The target is a DUF402 domain-containing protein from Ferroacidibacillus organovorans: MPEGRVYAERCKMDGWLRAATDEPDGSWQLVSRKFDGAVHRIWSHALPSLWQGAARDAPDYVFLIPAQTRVVERNGESWVRPYPVLACFECRSLVQSMVLLQPEGPQFYCNAYTDLRVDDEHKTISFVDMDLDVFVDREGKIELLDRGEFALHARRHSYPIELCRQIEIDIKKTIKDVKQRRGAFSLLT

The starting design is a 65-residue minibinder: MDRRRERDPFEERIREALRLADRLDGPAGRFFRIVLDALSKAGYDEFGNRVLEYLARLIRRRARR

This is the structural model for those sequences.
């Protein structure tokens, strides 16, 4: 791929805006896949949320995953969370954040990803999960997860070198943003 | 007039939090607005109300600086 980063296509901007304004029938799915294309996880109900306009660049995408939304794992097992989650994607980052909006304060799962796609016709947002995760607890304590898995899959599936390099850069930037309470991490005390 | 039809107490708290968030400069204020708008769209439930209380306290703390 000549482009190491694949973001939401510009032609989907009108569909995104329409979905954000079409309240009763605006329900979407959020789907993560692994690098080989296999479905990893499905959030069965996601609502487009307020997001910044596309004046210059592709804007950040934000989906609300309501409380009690069924999440289906690759093995068919499912679960729910009793609180809402914001799925946040930044156009200039290979790290997306799941913001767990809990009454005692937020927690965060920040996932390395690529290949964000918006399919307005089928109301599906999809992305490729790139294994590395950062967990951030309510105190802002940071835990880097699955580095071993990332290294294994990068070798096994021949992840492009430049993609891996940029993921590492963006993970480090995310960690810095947590410590500085920037962006979504401004919800931390 | 029927006040229940004109104003929802949960929506009133959302609007107050949004007014407070408008006092915050830069990216933090914009993100608080995104979260508040999402909670408004999801509607009231007990968890949503408690999350709103947390956010309102945080916004007030930040706005006083």
């Amino acid at each position: 791929m000549p482009e190491g980063r694949v973001y939401a296509e510009r032609c989907k901007m009108d569909g995104w805006l329409r979905a954000a304004t079409d309240e009763p029938d605006g329900s979407w799915q959020l789907v993560s896949r692994k690098f080989d294309g296999a479905v990893h996880r499905i959030w069965s109900h996601a609502l487009p949320s307020l997001w910044q306009g596309a004046a210059r660049d592709a804007p950040d995408y934000v989906f609300l995953i309501p409380a009690q939304t069924r999440v289906v794992e690759r093995n068919g097992e499912s679960w729910v969370r009793p609180y809402p989650v914001l799925a946040c994607f930044e156009c200039r980052s290979l790290v997306q954040s799941m913001v767990l909006l809990q009454p005692e304060g937020p927690q965060f799962y920040c996932n390395a990803y690529t290949d964000l796609r918006v399919d307005d016709e089928h109301k599906t947002i999809s992305f490729v999960d790139m294994d590395l995760d950062v967990f951030v607890d309510r105190e802002g304590k940071i835990e880097l997860l699955d580095r071993g898995e990332f290294a294994l899959h990068a070798r096994r599936h021949s992840y492009p070198i430049e993609l891996c390099r940029q993921i590492e850069i963006d993970i480090k930037k995310t960690i810095k943003d947590v410590k500085q309470r920037r962006g979504a991490f401004s919800l931390l005390t | 007039m029927d006040r229940r039809r004109e104003r929802d107490p949960f929506e009133e708290r959302i609007r107050e939090a949004l007014r407070l968030a408008d006092r915050l400069d830069g990216p933090a204020g914009r993100f608080f607005r995104i979260v508040l708008d999402a909670l408004s769209k999801a509607g009231y439930d007990e968890f949503g109300n408690r999350v709103l209380e947390y956010l309102a306290r945080l916004i007030r703390r930040r706005a006083r600086r």

The site on the target combines strand residues such as Val62, Leu64 and Leu86, a helix carrying Ala184, Ser186 and Leu187, and loops that include Pro82 to Pro84 and Leu101 to Pro106. The binder meets it with its second and third helices. Every structure and binding effect here comes from computation rather than experiment. Mutations are always in the binder, and each mutant is compared with its parent, the best design so far.

Would you expect K41Q with D45T to help this binder engage the target? No, the pair is predicted to hinder engagement severely. In the parent, Lys41 on helix 2 hydrogen-bonds to the backbone of target Pro48, while loop residue Asp45 grazes target Ala67. Glutamine is shorter than lysine and uncharged, so it may serve that backbone less well. The mutant cannot be placed reliably on the target, however, so its contacts are unknown.

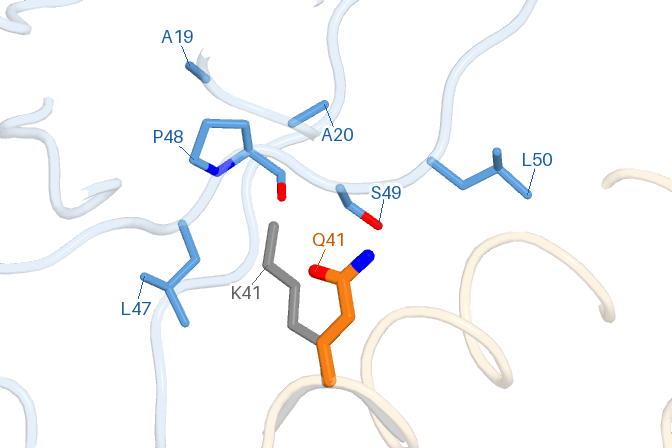
K41Q near target Pro48, Ser49 and Leu50, with the mutant laid onto the parent's pose, the old side chain gray, the new one orange and target residues blue. Only one of the repeated predictions is pictured each time, with dashes for its possible hydrogen bonds; a bond that most other predictions lack is treated as absent in the text.

How would you categorise F31M, Y54F and R61E together: affinity-enhancing, affinity-reducing or affinity-neutral? Affinity-reducing, by prediction. Met31 on helix 2 keeps the phenylalanine's contacts with target Ala184 and Leu187 but trades Cys88 for Pro59. On helix 3, Phe54 lacks the hydroxyl that bonded to the backbone of target Leu187, and Glu61 gives up a faint touch on target Thr189. Any of these could contribute.

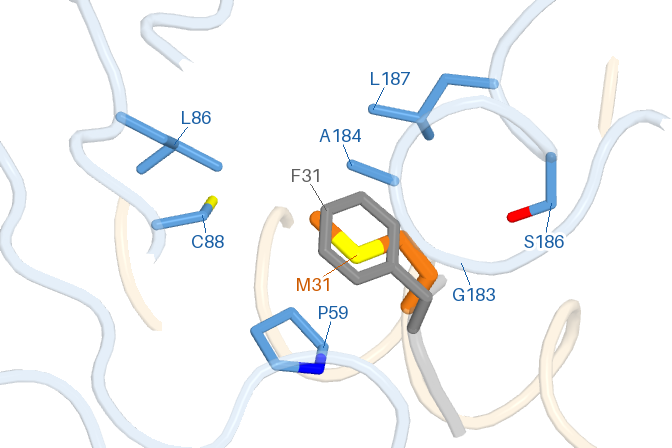
F31M among target Pro59, Cys88, Ala184 and Leu187.

What impact do D37K, D45N and V51S have on binding strength? Predicted binding strength decreases. Positions 37 and 45 lose only marginal contacts. Val51 on helix 3, though, packs against target Leu101, Gln102 and Pro103, which serine hardly reaches. Putting a small polar group on this largely nonpolar patch is the likeliest cost.

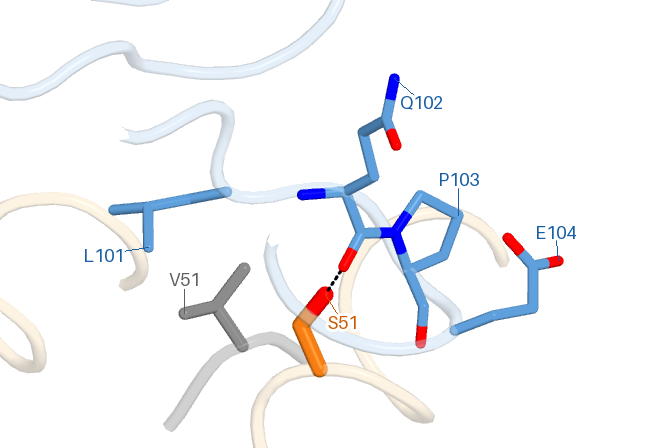
V51S beside target Leu101, Gln102 and Pro103.

Should P27D with G48Y help the binder engage? Yes, the pair is expected to help. Neither original residue holds a steady contact. Asp27 on helix 2 now brushes target Gly183, and Tyr48 on helix 3 lies against target Ala67 and Pro84, hydrogen-bonding to the Ala67 backbone. A ring where there was no side chain plausibly adds useful surface, although the two mutations are not separated. This mutant becomes the parent.

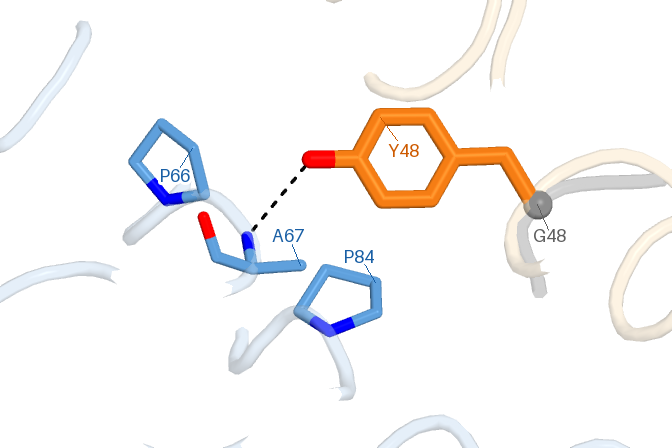
G48Y beside target Pro66, Ala67 and Pro84.

Is D37Y with F47L affinity-enhancing, affinity-reducing or affinity-neutral? It is modelled as about neutral. Tyr37 on helix 2 keeps the aspartate's contact with target Trp51 and adds Ser49. On helix 3, the binder's new Leu47 retains target Pro84 and Pro103 but swaps Pro82 and Tyr83 for Leu101. Binder Tyr48 loses its bond to the target Ala67 backbone, while binder Tyr44 gains one. The exchanges seem to balance, and the parent stays.

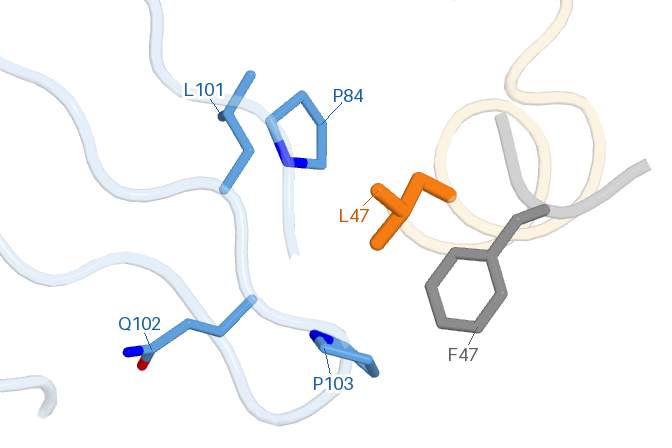
F47L near target Pro84, Leu101 and Pro103, with the old binder laid onto the new pose.

What happens to binding strength with A38M and F47L? The computed strength drops sharply. Ala38 on helix 2 rests on target Leu64, and methionine extends to Ser49, Val62 and Phe63 as well. Binder Leu47 touches only target Pro84 and Leu101, and binder Val35 loses Leu101. Since F47L was tolerated alongside D37Y, suspicion falls on Met38, whose bulk may prop the helix away from the target's strands.

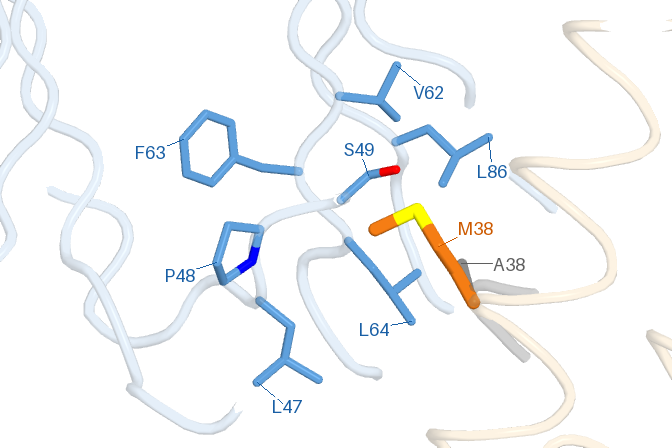
A38M against target Ser49, Val62, Phe63 and Leu64.

Would you expect F32A, K41R and V51I to improve engagement? Yes, a large improvement is predicted. Ile51 keeps the valine's contacts and also reaches target Pro84, so its extra carbon may fill the patch better. Lys41 only skims the target in this parent, whereas Arg41 hydrogen-bonds to the Pro48 backbone and packs against Leu50. Ala32 on helix 2 surrenders most of the phenylalanine's contact with target Leu187. The credit cannot be divided, and all three mutations are carried forward.

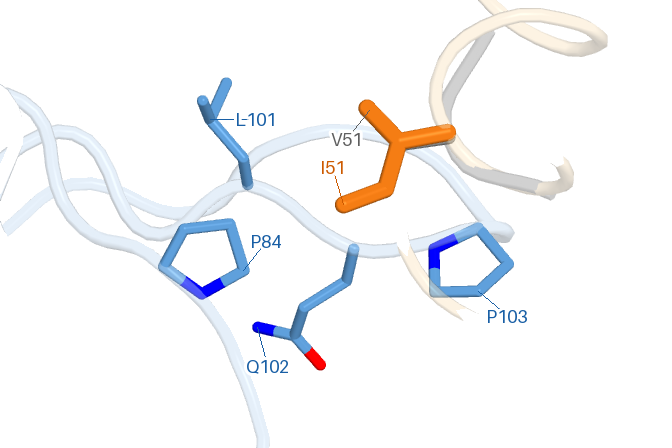
V51I among target Pro84, Leu101, Gln102 and Pro103.

Where do D27M and A38L fall: enhancing, reducing or neutral? They are strongly affinity-reducing in the model. The parent's Asp27 hydrogen-bonds to the backbone of target Gly183 and, through its own backbone, to target Ser186. Met27 loses this anchoring and lies against target Asp57. Leu38 adds target Leu47 and Ser49, but binder Val35 shifts from target Leu101 and Leu187 to Leu86. As with methionine, a larger residue at 38 may unseat its neighbours.

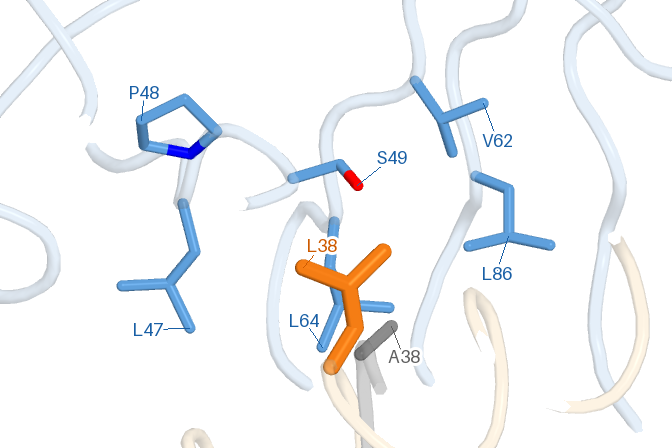
A38L against target Leu47, Ser49 and Leu64.

How do D27I and A28L affect binding strength? It is predicted to fall steeply. Ile27 touches target Asp57 and Gly183 without the aspartate's hydrogen bonds, and Leu28 turns a light touch on target Ser186 into full packing. Nonpolar contact appears to be a poor substitute for polar anchoring at this end of helix 2, though Leu28 could also be crowding the site.

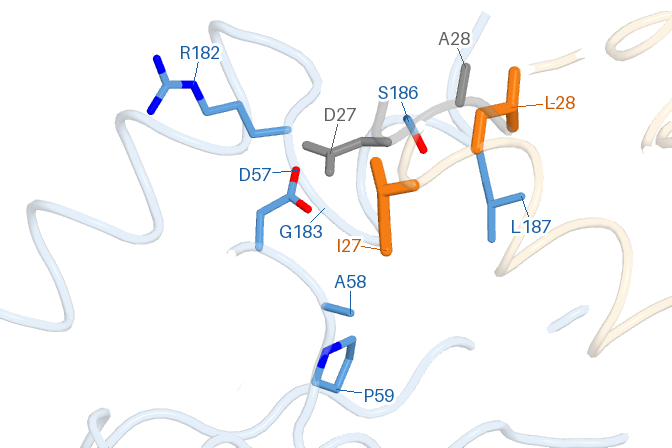
D27I and A28L near target Asp57, Gly183 and Ser186.

Are R33Y and F47S likely to help the binder engage? No, they should hinder it, according to the prediction. Tyr33 on helix 2 packs against target Trp51, which the arginine only grazed. Ser47 hydrogen-bonds to the backbone of target Pro82 but abandons the ring's packing on Pro82, Tyr83, Pro84 and Pro103. Binder Ile51 also loses target Gln102 and Pro103, so a wider loosening of helix 3 may be responsible.

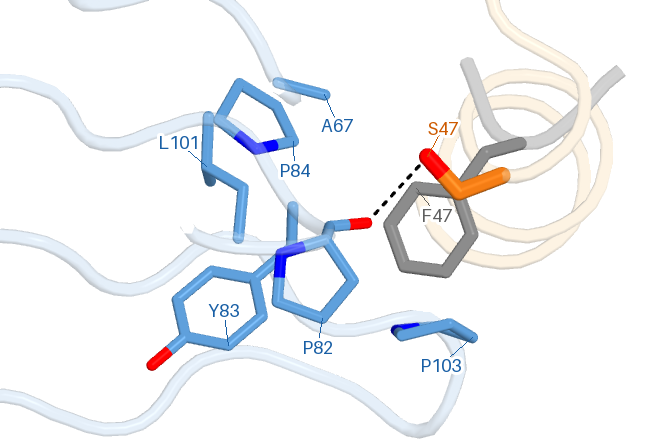
F47S near target Pro82, Tyr83, Pro84 and Pro103.

How would you classify D37N with Y48Q? As affinity-reducing, on the computed evidence. Asp37 hydrogen-bonds to target Ser49 in this parent, and Asn37 holds no steady contact. Gln48 still meets target Pro84 but loses both the packing and the hydrogen bond at Ala67. This fits a useful role for tyrosine's ring and reach, although the loss at 37 may matter too.

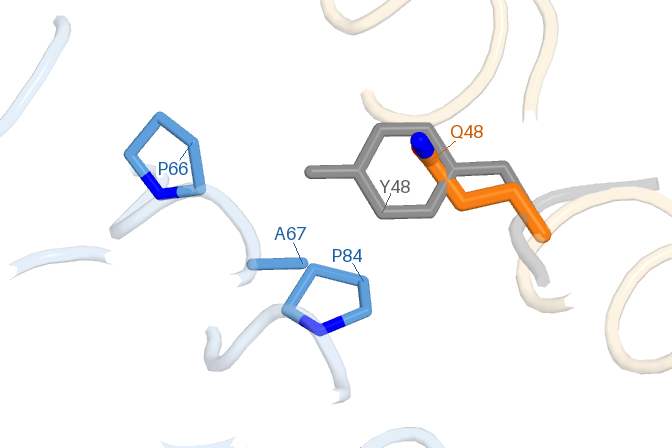
Y48Q beside target Pro66, Ala67 and Pro84.

What is the effect of R30K with L55W on binding strength? A large decrease is predicted. Arg30 on helix 2 lies against target Trp51, while lysine, lacking arginine's flat tip, only skims it. On helix 3, Leu55 just reaches target Leu187, and Trp55 presses on Leu101, Pro106 and Leu187. Binder Val35, Ile51 and Tyr54 all lose interactions, suggesting that the tryptophan wedges into an already filled space.

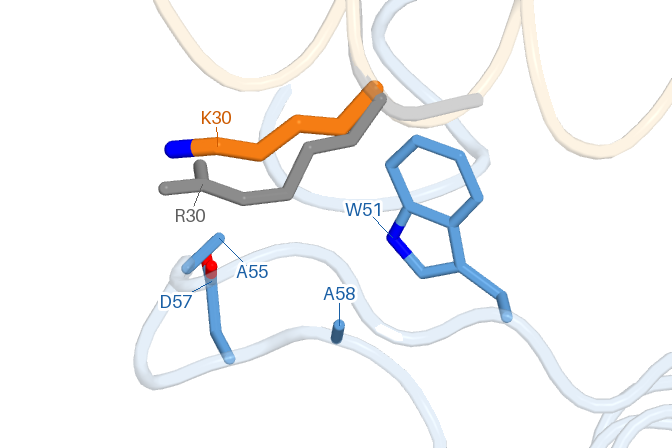
R30K near target Trp51 and Ala55.

Would you expect D27S with F31I to aid engagement? No, modelled engagement is much poorer. Ser27 sits by target Asp57 and Ala58 without the aspartate's hydrogen bonds, so being polar does not seem to be enough. Ile31 retains the phenylalanine's contacts with target Gly183, Ala184 and Leu187 and adds Pro59, though a branched chain may fit less snugly than a ring. Binder Arg30 also leaves target Trp51.

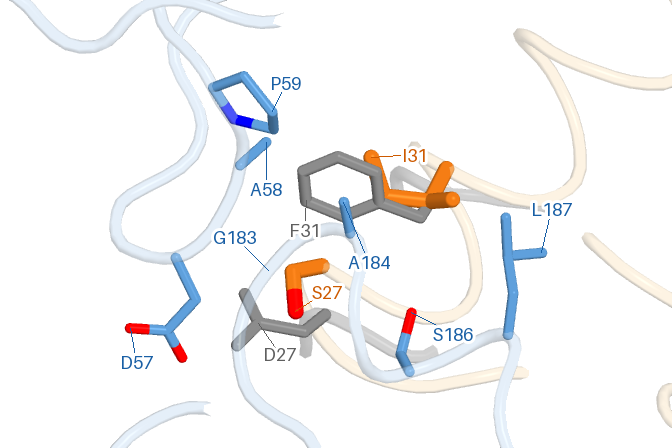
F31I and D27S near target Asp57, Pro59, Gly183 and Leu187.

Do A28Q, F47W and Y54F enhance affinity, reduce it or leave it alone? They reduce predicted affinity. Gln28, like alanine, only brushes target Ser186. Trp47 keeps target Pro82 and Pro103 but, despite its size, loses Tyr83 and Pro84. Phe54 preserves the tyrosine's packing while again dropping the bond to the target Leu187 backbone. Either aromatic swap could explain the decline.

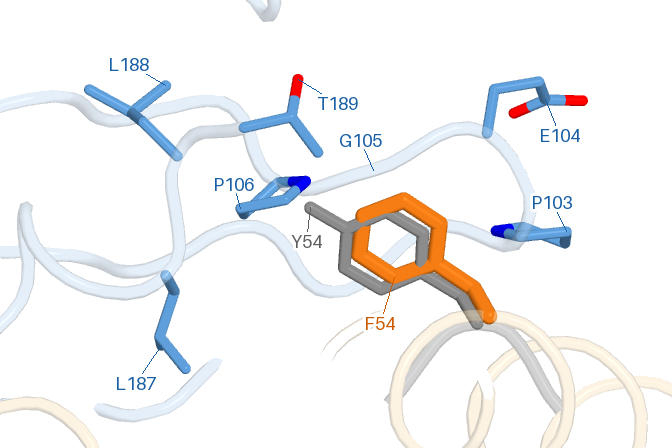
Y54F among target Glu104, Gly105, Pro106, Leu187 and Thr189.

What do R30I and I51R do to binding strength? Modelled strength goes down. Ile30 leaves target Trp51 for Ala55, Asp57 and Ala58. Arg51 hydrogen-bonds to the backbones of target Pro82 and Leu101 but gives up Gln102 and Pro103, and binder Tyr48 loses its hold on target Ala67. The new bonds may not repay the cost of housing a long, charged side chain in a nonpolar patch.

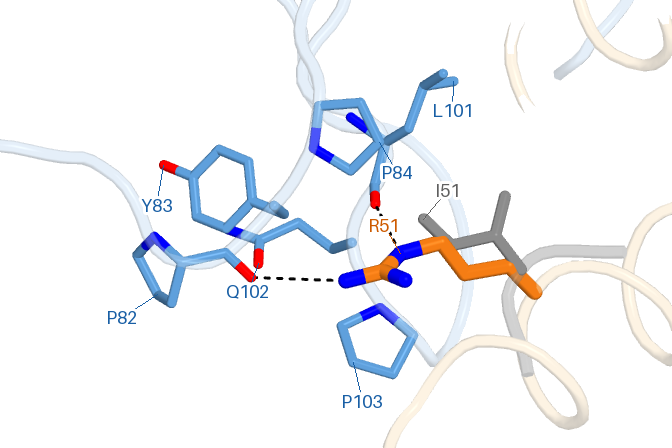
I51R among target Pro82, Tyr83, Pro84 and Leu101.

Should A42L with Y54W help the binder engage? Yes, the prediction is that it should. Ala42 on helix 2 scarcely reaches target Leu64, whereas leucine packs against Leu64, Pro66 and Pro84, apparently filling spare room. Trp54 loses target Thr189 and the bond to Leu187 but spans the loop from Pro103 to Pro106. That bond is therefore dispensable here, perhaps because broader packing compensates. Both mutations pass into the new parent.

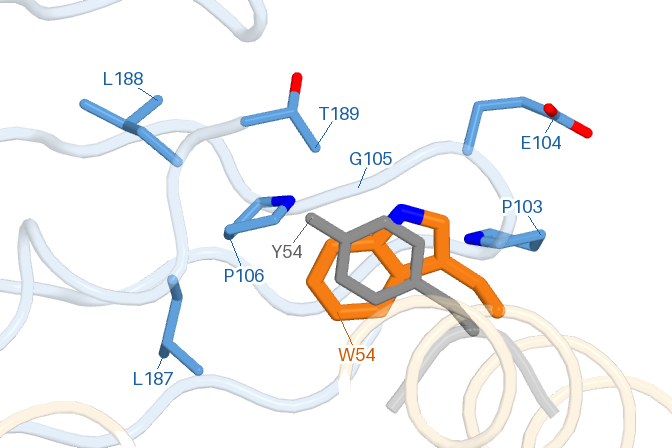
Y54W along target Pro103, Glu104, Gly105 and Pro106.

Which category suits F47E, L58F and R65K: enhancing, reducing or neutral? Roughly affinity-neutral, as computed. Phe58 on helix 3 packs against target Leu187 just as leucine does, and position 65 at the binder's tail has no steady partner either way. Glu47 keeps only faint contact with target Pro82 and Pro103. The contacts do not explain why losing the ring costs so little. The parent is retained.

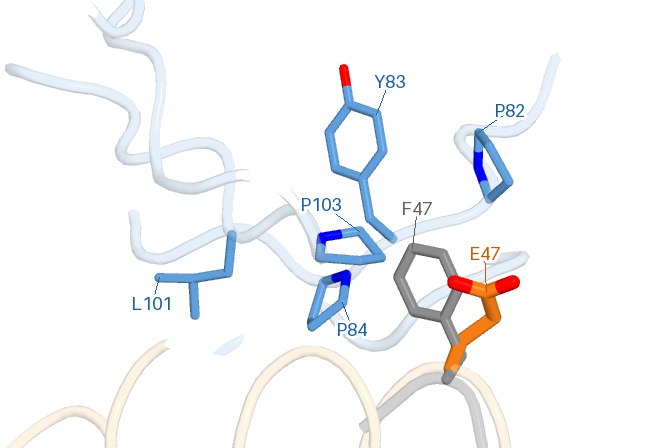
F47E near target Pro82, Tyr83, Pro84 and Pro103.

What impact do E12A and L58F have on binding strength? Predicted strength is essentially unaffected. Position 12 on helix 1 makes no lasting target contact with either residue, and Phe58 again takes over leucine's place on target Leu187. The similar result with and without F47E also suggests that glutamate was tolerated, rather than offset by a gain from Phe58. Neither mutation is kept.

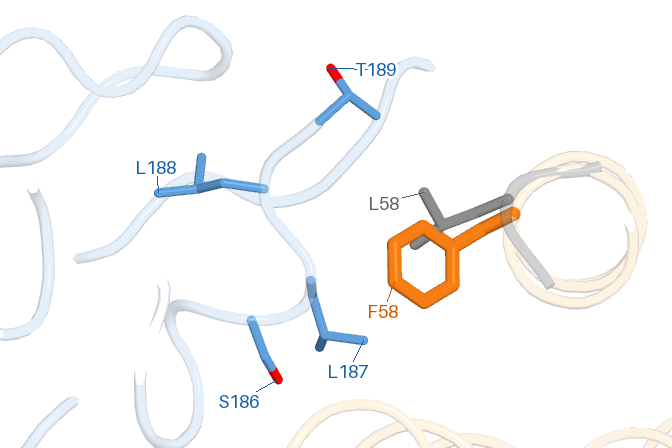
L58F beside target Ser186, Leu187 and Thr189.

The best design overall carries P27D, F32A, K41R, A42L, G48Y, V51I and Y54W. It is predicted to bind far better than the start, with a confidently modelled interface.

Its sequence is: MDRRRERDPFEERIREALRLADRLDGDAGRFARIVLDALSRLGYDEFYNRILEWLARLIRRRARR

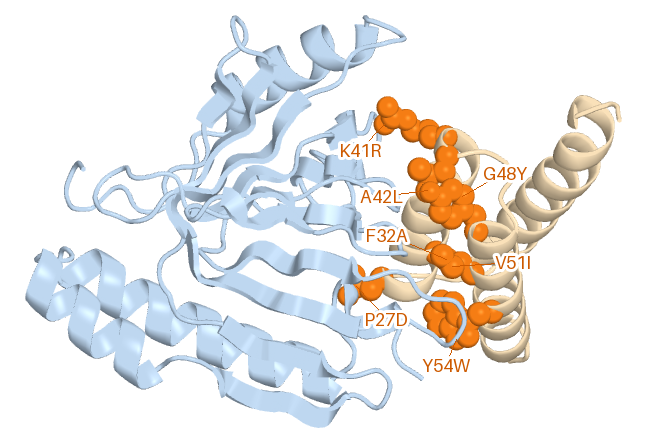
The final complex, with the target pale blue, the binder pale orange and the side chains that differ from the start as orange spheres.

What, then, does this target want? Bearing in mind that the mutations were tested in groups, the predictions favor a closely fitted nonpolar centre. On binder helix 2, that means Phe31 and Val35 against target Leu187, Ile34 on target Val62, a small Ala38 on target Leu64, and Leu42 reaching target Pro66 and Pro84. On helix 3, they favor Tyr48 by target Ala67, Ile51 between target Pro84 and Pro103, and a broad Trp54 along the target's Pro103 to Pro106 loop. Position 58 accepts leucine or phenylalanine, and position 47 is more forgiving than its many contacts suggest.

Around that centre, the favored binder residues hydrogen-bond to exposed target backbone: Asp27 to Gly183, Arg41 to Pro48, and Arg62, which was never varied, to Ser186 and Leu188. Binder Arg30 against target Trp51 also looks worth keeping. The predictions argue against replacing Asp27, adding bulk at 38 or 55, and putting a polar or charged residue at 51. Extra contacts appear to pay only where the side chain fits without displacing its neighbours.